The target is conjugal transfer protein TrbA from Megamonas, possibly a single domain of it.

Target sequence: MTIKYNICEKRHEKKMTQKQLAMRAGISTAMVSFIENDKRQPTFLVIASIAKALNVKLDELVEIKDNYHYFRQ

Starting nanobody, numbered sequentially along the chain: QVQLVESGGGLVQAGGSLRLSCAASGFTISSYTMHWYRQAPGKEREWVAAITPRRGSTHYADSVKGRFTISRDNAKNTVYLQMNSLKPEDTAVYYCNVNILISEDDTEDYWGQGTQVTVSA

Predicted structure:
């Protein structure tokens, strides 16, 4: 199971730099960079802080990527 | 030292295709997210696409989804942008970019010189 974080897409939609996002989310620019470069998994608090800073819902930022088939009826 | 060199731009009719290349040196593209941006005259530079280093996840601006494909060849240290179904609105200078962390609080953007794409009606 892997998690795709759509932070890069959402940040660009909001026209924010990594530094601007980091300041608004209360985290370091290094943390944003590591998450976007797949070098670090964010904690739940960090991803929630990023969602708040971007003014988006968590389900817009997080996709579960694995070999499972998505069946919802 | 980091260098990025774009190529493959040109004049094409609407509905046509182009493939852009970005040859990188001074770093390995397999370690960083690589980006394409574009800038039309008199407009702000606009993010177009990204490809992440390890999993190769691709990300696109809504305006190009389904038409553009970013890819990479790590052996050639080169990133590609396949542009299909081109529209006059896609006319711009296209830039390859890497954003590299230089300290806890700062990153640095590296840009190529750009390649012109012109889409005629």
């Amino acid at each position: 199971m892997t998690i795709k974080y759509n932070i890069c897409e959402k940040r660009h939609e909001k026209k924010m730099t990594q530094k601007q996002l980091a300041m608004r989310a209360g985290i370091s620019t290094a943390m944003v960079s590591f998450i976007e470069n797949d070098k670090r998994q964010p904690t739940f608090l960090v991803i929630a802080s990023i969602a708040k800073a971007l003014n988006v819902k968590l389900d817009e930022l997080v996709e579960i990527k694995d070999n499972y088939h998505y069946f919802r009826q | 030292q980091v260098q990025l060199v774009e190529s493959g731009g040109g004049l094409v009719q609407a509905g046509g295709s182009l493939r852009l290349s970005c040859a990188a040196s001074g770093f390995t593209i397999s370690s960083y997210t690589m980006h394409w941006y574009r800038q039309a005259p008199g407009k702000e530079r606009e993010w177009v696409a990204a490809i992440t280093p390890r999993r190769g996840s691709t990300h696109y601006a809504d305006s190009v989804k389904g038409r553009f494909t970013i890819s990479r060849d790590n052996a050639k240290n080169t990133v590609y942008l396949q542009m299909n179904s081109l529209k006059p609105e896609d006319t711009a200078v296209y830039y390859c970019n890497v954003n590299i962390l230089i300290s806890e609080d700062d990153t640095e953007d590296y840009w190529g010189q750009g390649t012109q794409v012109t889409v005629s009606a």

All structures and binding effects here were computed rather than measured, and they may be mistaken.

## Variant 1: D106S and T107I

Together, D106S and T107I in CDR3 left predicted binding about unchanged. The nanobody's Asp106 had formed a salt bridge with the target's Lys19, whereas serine found no lasting partner. Isoleucine at 107 packed against the target's Gln18 and Thr29, which threonine had only grazed. The gain may have offset the loss, or both may have mattered little. Neither mutation was kept.

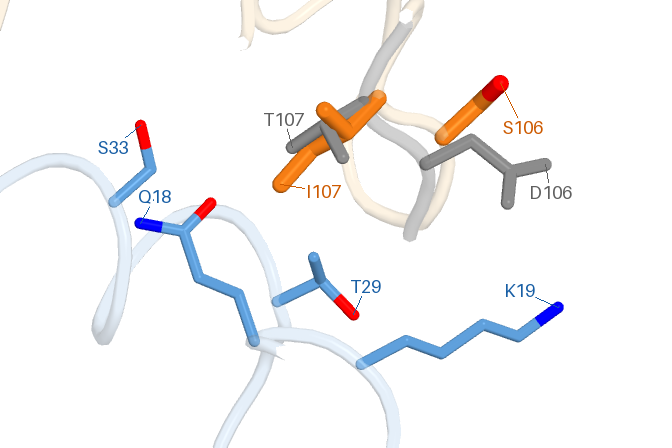
D106S and T107I near the target's Gln18, Lys19 and Thr29, with old side chains in gray, new ones in orange and target residues in blue. Dashes in these pictures mark polar contacts in a single prediction; the discussion ignores those that don't recur across predictions.

## Variant 2: Y32F and T52D

Combining Y32F in CDR1 with T52D in CDR2 was computed to be unfavorable. The nanobody's Tyr32 had only brushed the target's Asn37 and Lys39, while its Thr52 hydrogen-bonded to the target's Asp38. The variant could not be placed reliably on the target. Repulsion between two aspartates is a plausible cause, although the lost tyrosine hydroxyl could also have contributed.

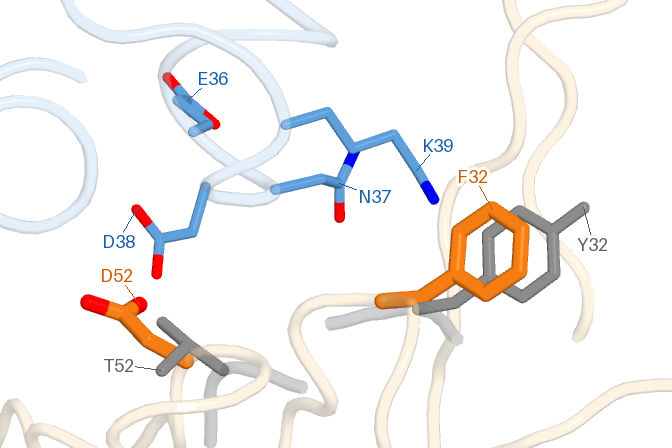
Y32F and T52D beside the target's Asn37, Asp38 and Lys39.

## Variant 3: L101Y

With L101Y in CDR3, the nanobody was predicted to bind far more weakly. Leucine had rested against Ala30 and Phe34, a nonpolar patch on a target helix. No trustworthy binding arrangement emerged with tyrosine, whose long, rigid ring may have been too bulky for that space. The starting design remained the best so far.

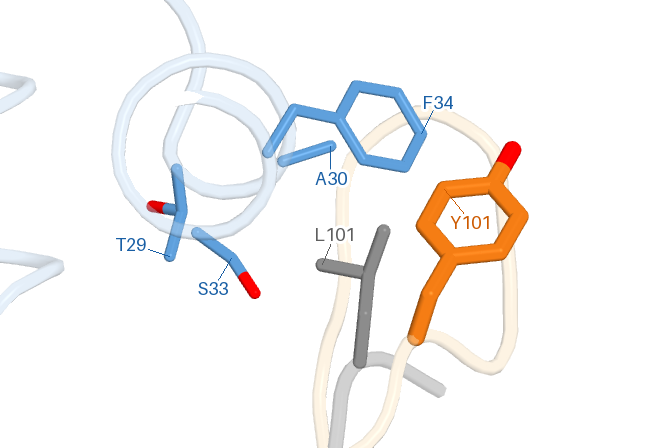
L101Y next to the target's Ala30, Ser33 and Phe34.

## Variant 4: R54W

The CDR2 mutation R54W was computed to be roughly neutral. Arginine had hydrogen-bonded to the backbone of the target's Asp38. Tryptophan made no persistent contact, though the nanobody's Leu101 gained packing against the target's Thr29. The arginine side chain therefore seemed dispensable, but its replacement offered no advantage and was not kept.

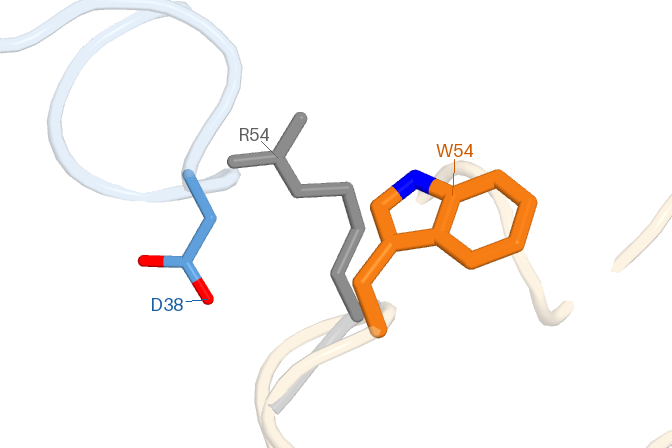
R54W near the target's Asp38.

## Variant 5: T52R and T107Q

Weaker binding was predicted for T52R in CDR2 paired with T107Q in CDR3. The nanobody's Thr52, which had hydrogen-bonded to the target's Asp38, and its lightly engaged Thr107 both gave way to longer side chains, and the modelled complex became unreliable. Arginine might seem a natural partner for aspartate, but opposite charges help only if the side chain fits. Position 52 may prefer a small, neutral residue, although neither substitution there was tested alone.

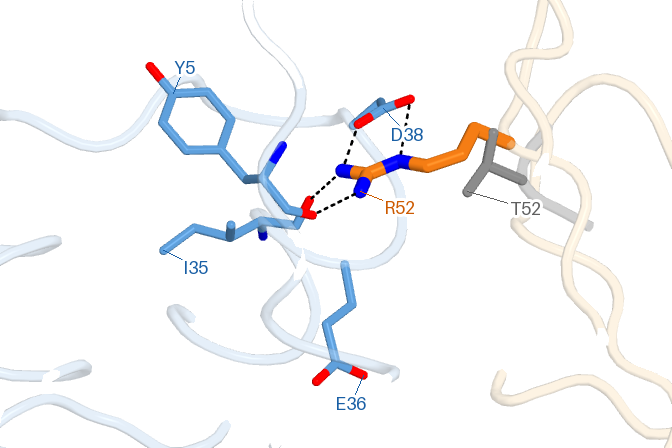
T52R near the target's Tyr5, Glu36 and Asp38.

## Variant 6: S57F

The nanobody carrying S57F in CDR2 was predicted to bind more tightly. Serine had made no consistent contact, whereas phenylalanine packed against Lys4 on a target strand. Lysine is charged at its tip, but the hydrocarbon stretch beneath offers a good surface for an aromatic ring. Covering that surface probably explained the gain, and this variant became the best design so far.

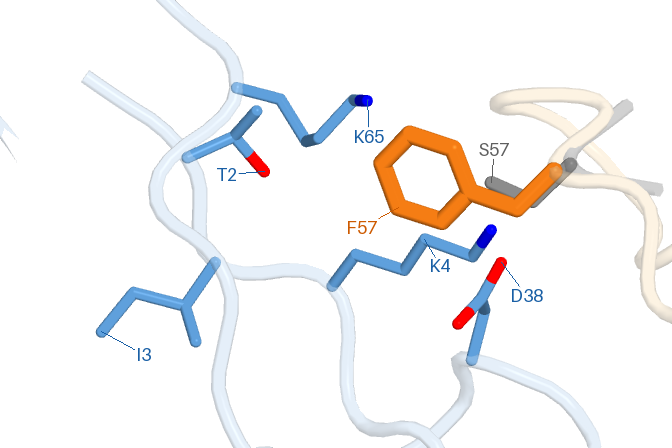
S57F beside the target's Ile3, Lys4 and Lys65.

## Variant 7: F57R

Changing the same position again, with F57R, was computed to be unfavorable. Arginine gave up the ring's packing on the target's Lys4 for a hydrogen bond to the backbone of its Ile3 and a salt bridge with its Asp38. The nanobody's His59 also lost its packing on that lysine. Polar contacts must repay the cost of displacing water, and these were apparently worth less than the packing they replaced. Phe57 stayed.

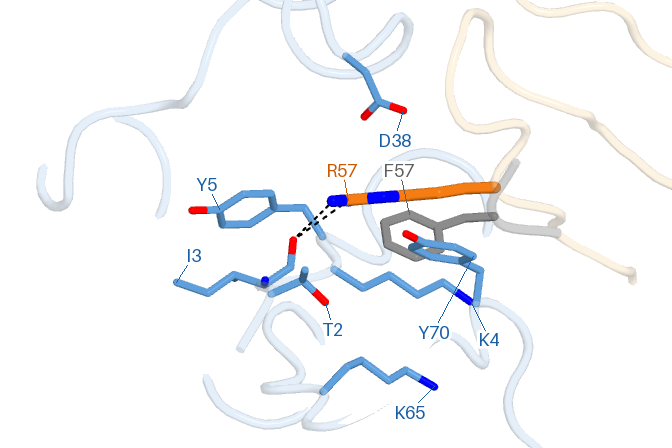
F57R among the target's Ile3, Lys4 and Asp38.

## Variant 8: R55L and T107N

Introducing R55L in CDR2 and T107N in CDR3 was computed to be favorable. Arg55 had hydrogen-bonded to the target's Ile3 backbone and formed a salt bridge with its Asp38. Leucine instead packed against that aspartate and hydrogen-bonded to it through its own backbone. Asparagine at 107 turned a glancing contact into a hydrogen bond with the target's Gln18.

The nanobody's Phe57 and Leu101 also gained packing on the target's Ile3 and Thr29, respectively, while the salt bridge from its Asp106 to the target's Lys19 disappeared. Closer fit may have outweighed the lost charge pairs, but the credit could not be divided between the mutations. Both joined S57F in the best design so far.

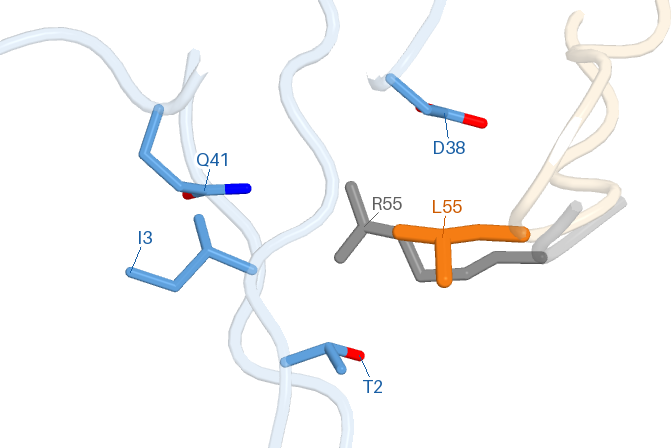
R55L near the target's Ile3 and Asp38.

## Variant 9: E104Y

Predicted binding hardly changed with E104Y in CDR3. Tyrosine lost glutamate's hydrogen bond to the target's Ser28 but still packed against it, and the backbone-to-backbone hydrogen bond with the target's Ala30 survived. The nanobody's Asn107 added packing on the target's Thr29. A position that binds through its main chain can often accept quite different side chains, as this one seemed to. Glu104 was retained.

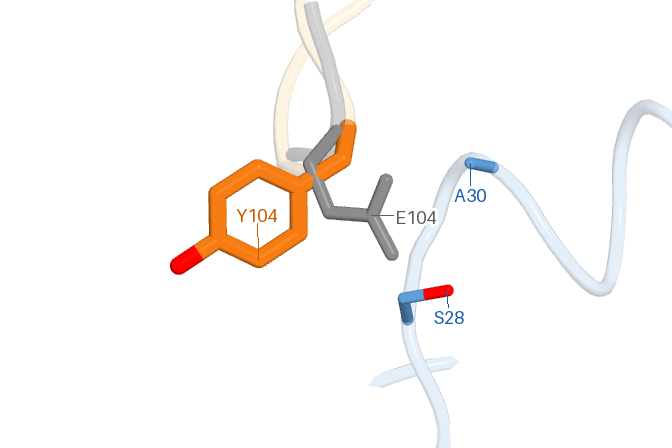
E104Y beside the target's Ser28 and Ala30.

## Variant 10: H59N and D105T

The pairing of H59N in CDR2 with D105T in CDR3 was computed to be strongly unfavorable. Histidine had packed against the target's Lys4 and Glu9. Asparagine stayed against Glu9 and hydrogen-bonded to it and to the target's Asn6, but no longer covered Lys4. Position 105 made only faint contact before and after.

Elsewhere, the nanobody's Tyr32 and Pro53 gained packing along the target's Asn37 to Lys39, while its Thr33 and Thr52 lost hydrogen bonds there. Removing the histidine ring may have been costly, though the pair did not isolate that effect. Neither mutation was carried forward.

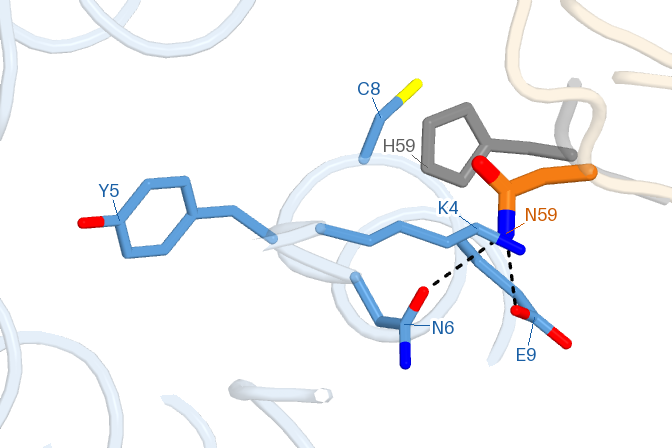
H59N near the target's Lys4, Asn6 and Glu9.

## Variant 11: L101T

L101T in CDR3 gave a nanobody predicted to bind about as tightly as the best design so far. Threonine kept leucine's packing on the target's Ala30 and Phe34, lost that on Thr29, and hydrogen-bonded to the target's Ser33. Unlike tyrosine, it is compact, and its methyl group could plausibly still cover the nonpolar patch. The nanobody's Thr33 and Thr52 lost the same hydrogen bonds as in the previous variant, so those losses alone probably did not explain that earlier drop. Leu101 stayed.

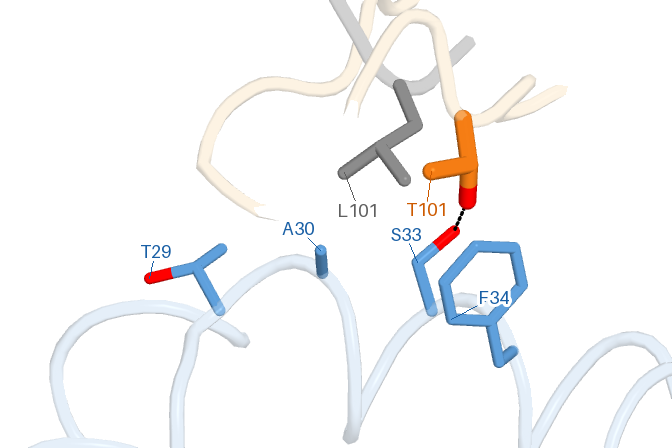
L101T against the target's Ala30, Ser33 and Phe34.

## Variant 12: T33Q and N99A

Tighter binding was predicted when T33Q in CDR1 was combined with N99A in CDR3. Threonine had hydrogen-bonded to the target's Glu36 backbone and to its Asn37. The longer glutamine reached the Glu36 side chain and packed against the target's Cys8, holding Asn37 only through its own backbone. Position 99 merely grazed the target's Gln18 in either form.

In CDR3, Asp105 gained a backbone hydrogen bond to the target's Thr29, and Asp106 recovered its salt bridge with the target's Lys19. Glutamine's reach may have helped, but so might a resettling of CDR3 around alanine. The best design so far now included both mutations.

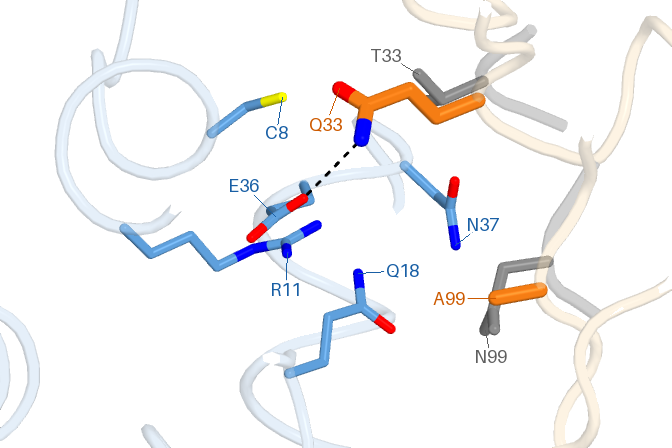
T33Q and N99A with the target's Cys8, Gln18, Glu36 and Asn37.

## Variant 13: Q33H and L101M

The variant with Q33H in CDR1 and L101M in CDR3 was predicted to bind much more weakly. The nanobody's Gln33 had linked the target's Cys8, Glu36 and Asn37, while its Leu101 covered the target's Thr29, Ala30, Ser33 and Phe34. No dependable complex was obtained after the changes. Histidine is stiffer than glutamine, and methionine is longer than leucine and unbranched, so either could have spoiled the fit. Both were discarded.

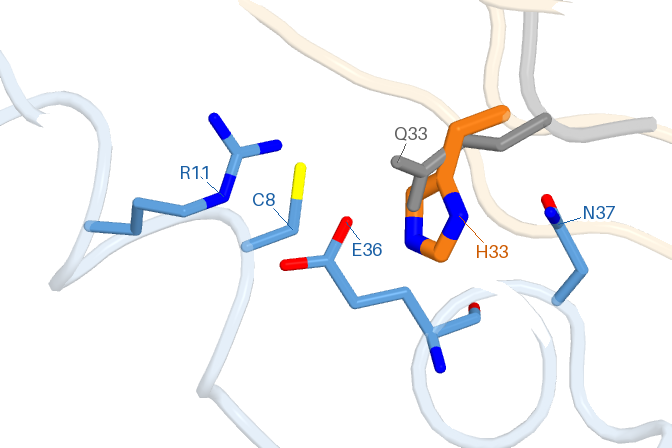
Q33H near the target's Cys8, Glu36 and Asn37.

## Variant 14: P53L and R54H

Making P53L and R54H together in CDR2 was computed to be highly unfavorable. Leucine kept proline's packing on the target's Asn37 and extended it to Lys39. Histidine still lay against the target's Asp38, but the backbone hydrogen bonds to it from nanobody positions 54 and 55 vanished, as did the bond from the nanobody's Gln33 to the target's Glu36. Since position 54 had earlier tolerated tryptophan, losing the proline that constrained the loop is a reasonable but unproven explanation. The pair was dropped.

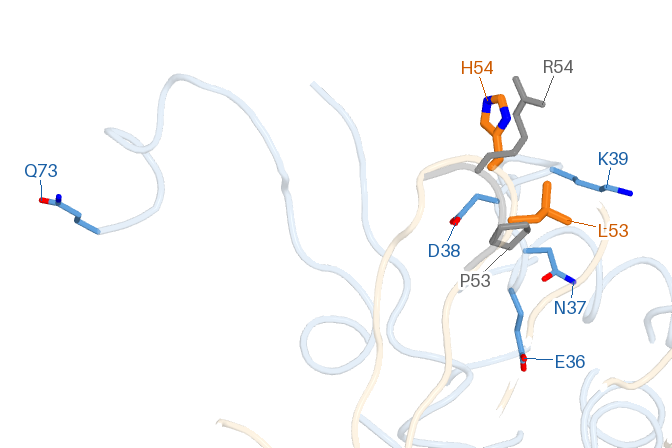
P53L and R54H along the target's Asn37, Asp38 and Lys39.

## Variant 15: A50L and N107S

A50L in CDR2 with N107S in CDR3 made predicted binding far weaker. Alanine had scarcely reached the target's Cys8, whereas leucine packed on its Lys4. Serine preserved the hydrogen bond to the target's Gln18 and added packing there.

However, the whole nanobody shifted. Its His35 and His59 found new contacts, while its Ser31, Gln33 and Trp47 lost contacts with the target's Lys39, Glu36 and Cys8, respectively. The larger leucine may have pushed the partners out of register, though it was not tested alone. Neither change was kept.

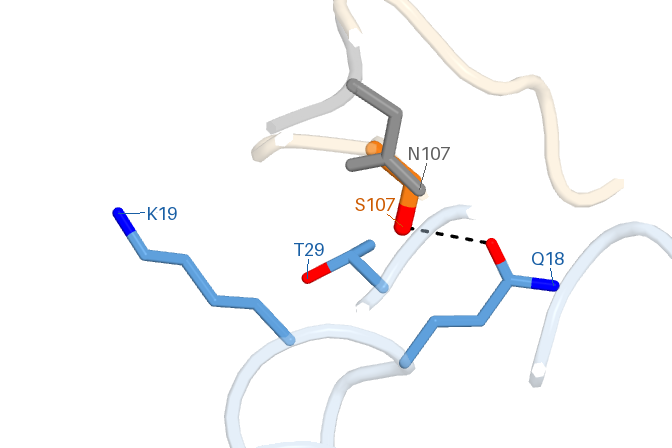
N107S near the target's Gln18, Lys19 and Thr29.

## Variant 16: L101N

For L101N in CDR3, the computed effect was strongly unfavorable. Asparagine hydrogen-bonded to the target's Ser33 but gave up all of leucine's packing. The nanobody's Gln33 also lost its hydrogen bond to the target's Glu36, and its Arg54 lost the backbone bond to the target's Asp38. Threonine had likewise bonded to Ser33, yet it had kept touching Ala30 and Phe34, suggesting that nonpolar contact was what mattered here. Leucine was retained.

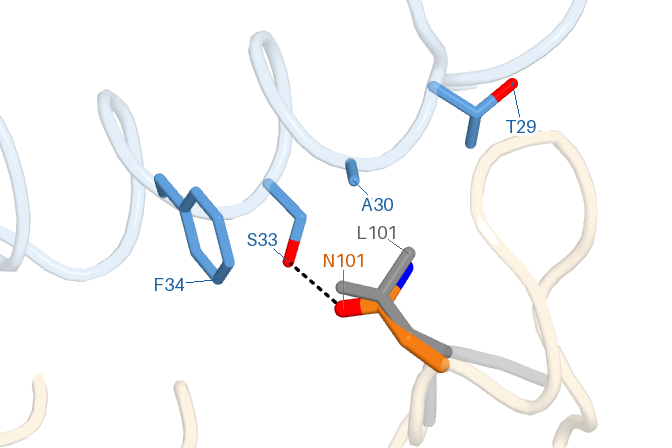
L101N beside the target's Ala30, Ser33 and Phe34.

## Variant 17: F57G

With F57G in CDR2, the nanobody was predicted to bind much more weakly. By this stage the phenylalanine packed against the target's Ile3, Lys4, Lys65 and Tyr68, and glycine held on to none of them. The neighboring Leu55 lost its grip on the target's Asp38, and the nanobody's Gln33 slipped from the target's Glu36 side chain to its backbone. Glycine probably both emptied the site and loosened the loop, so it was not adopted.

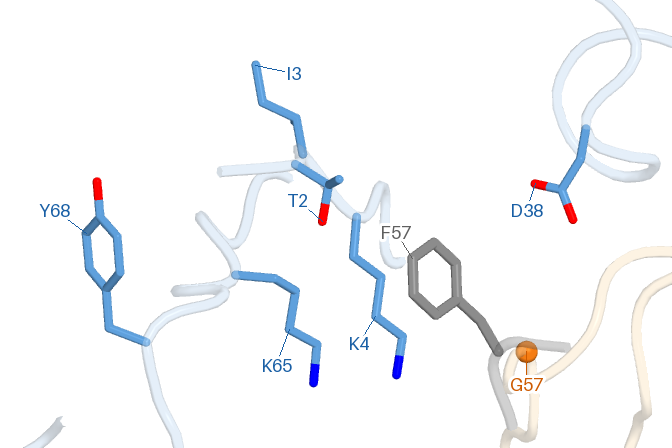
F57G near the target's Ile3, Lys4, Lys65 and Tyr68.

## The resulting design

Variant 12 was the best overall, carrying T33Q, R55L, S57F, N99A and T107N. It was predicted to bind far more tightly than the starting nanobody, with a confidently modelled interface.

Final sequence: QVQLVESGGGLVQAGGSLRLSCAASGFTISSYQMHWYRQAPGKEREWVAAITPRLGFTHYADSVKGRFTISRDNAKNTVYLQMNSLKPEDTAVYYCNVAILISEDDNEDYWGQGTQVTVSA

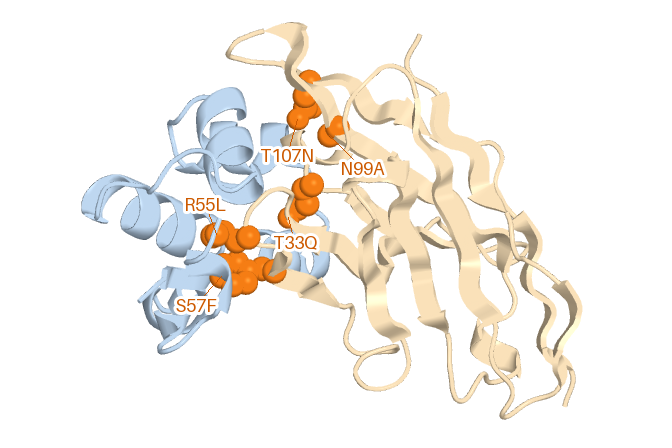
The final complex, with the target in pale blue, the nanobody in pale orange and the mutated side chains as orange spheres.

## What the predictions favor

The clearest predicted preferences were for an aromatic ring at nanobody position 57, over the target's Ile3, Lys4, Lys65 and Tyr68, and a compact side chain with nonpolar surface at 101, against the target's Ala30 and Phe34. Leucine or threonine served at 101, while tyrosine and asparagine fared badly.

Paired mutations gave less certain support to Gln33 reaching the target's Glu36, Leu55 against its Asp38, Asn107 bonding to its Gln18, and alanine at 99. They also favored keeping a small Ala50, a neutral Thr52, the loop-shaping Pro53 and the ring of His59. The nanobody's framework residues Tyr37 and Trp47 met the target's helix around His12, though neither was varied. Positions 54 and 104 looked tolerant.

The predictions argued against trading close packing for extra polar contacts, adding bulk where space seemed tight, and disturbing the CDR2 backbone that held the target's Asp38.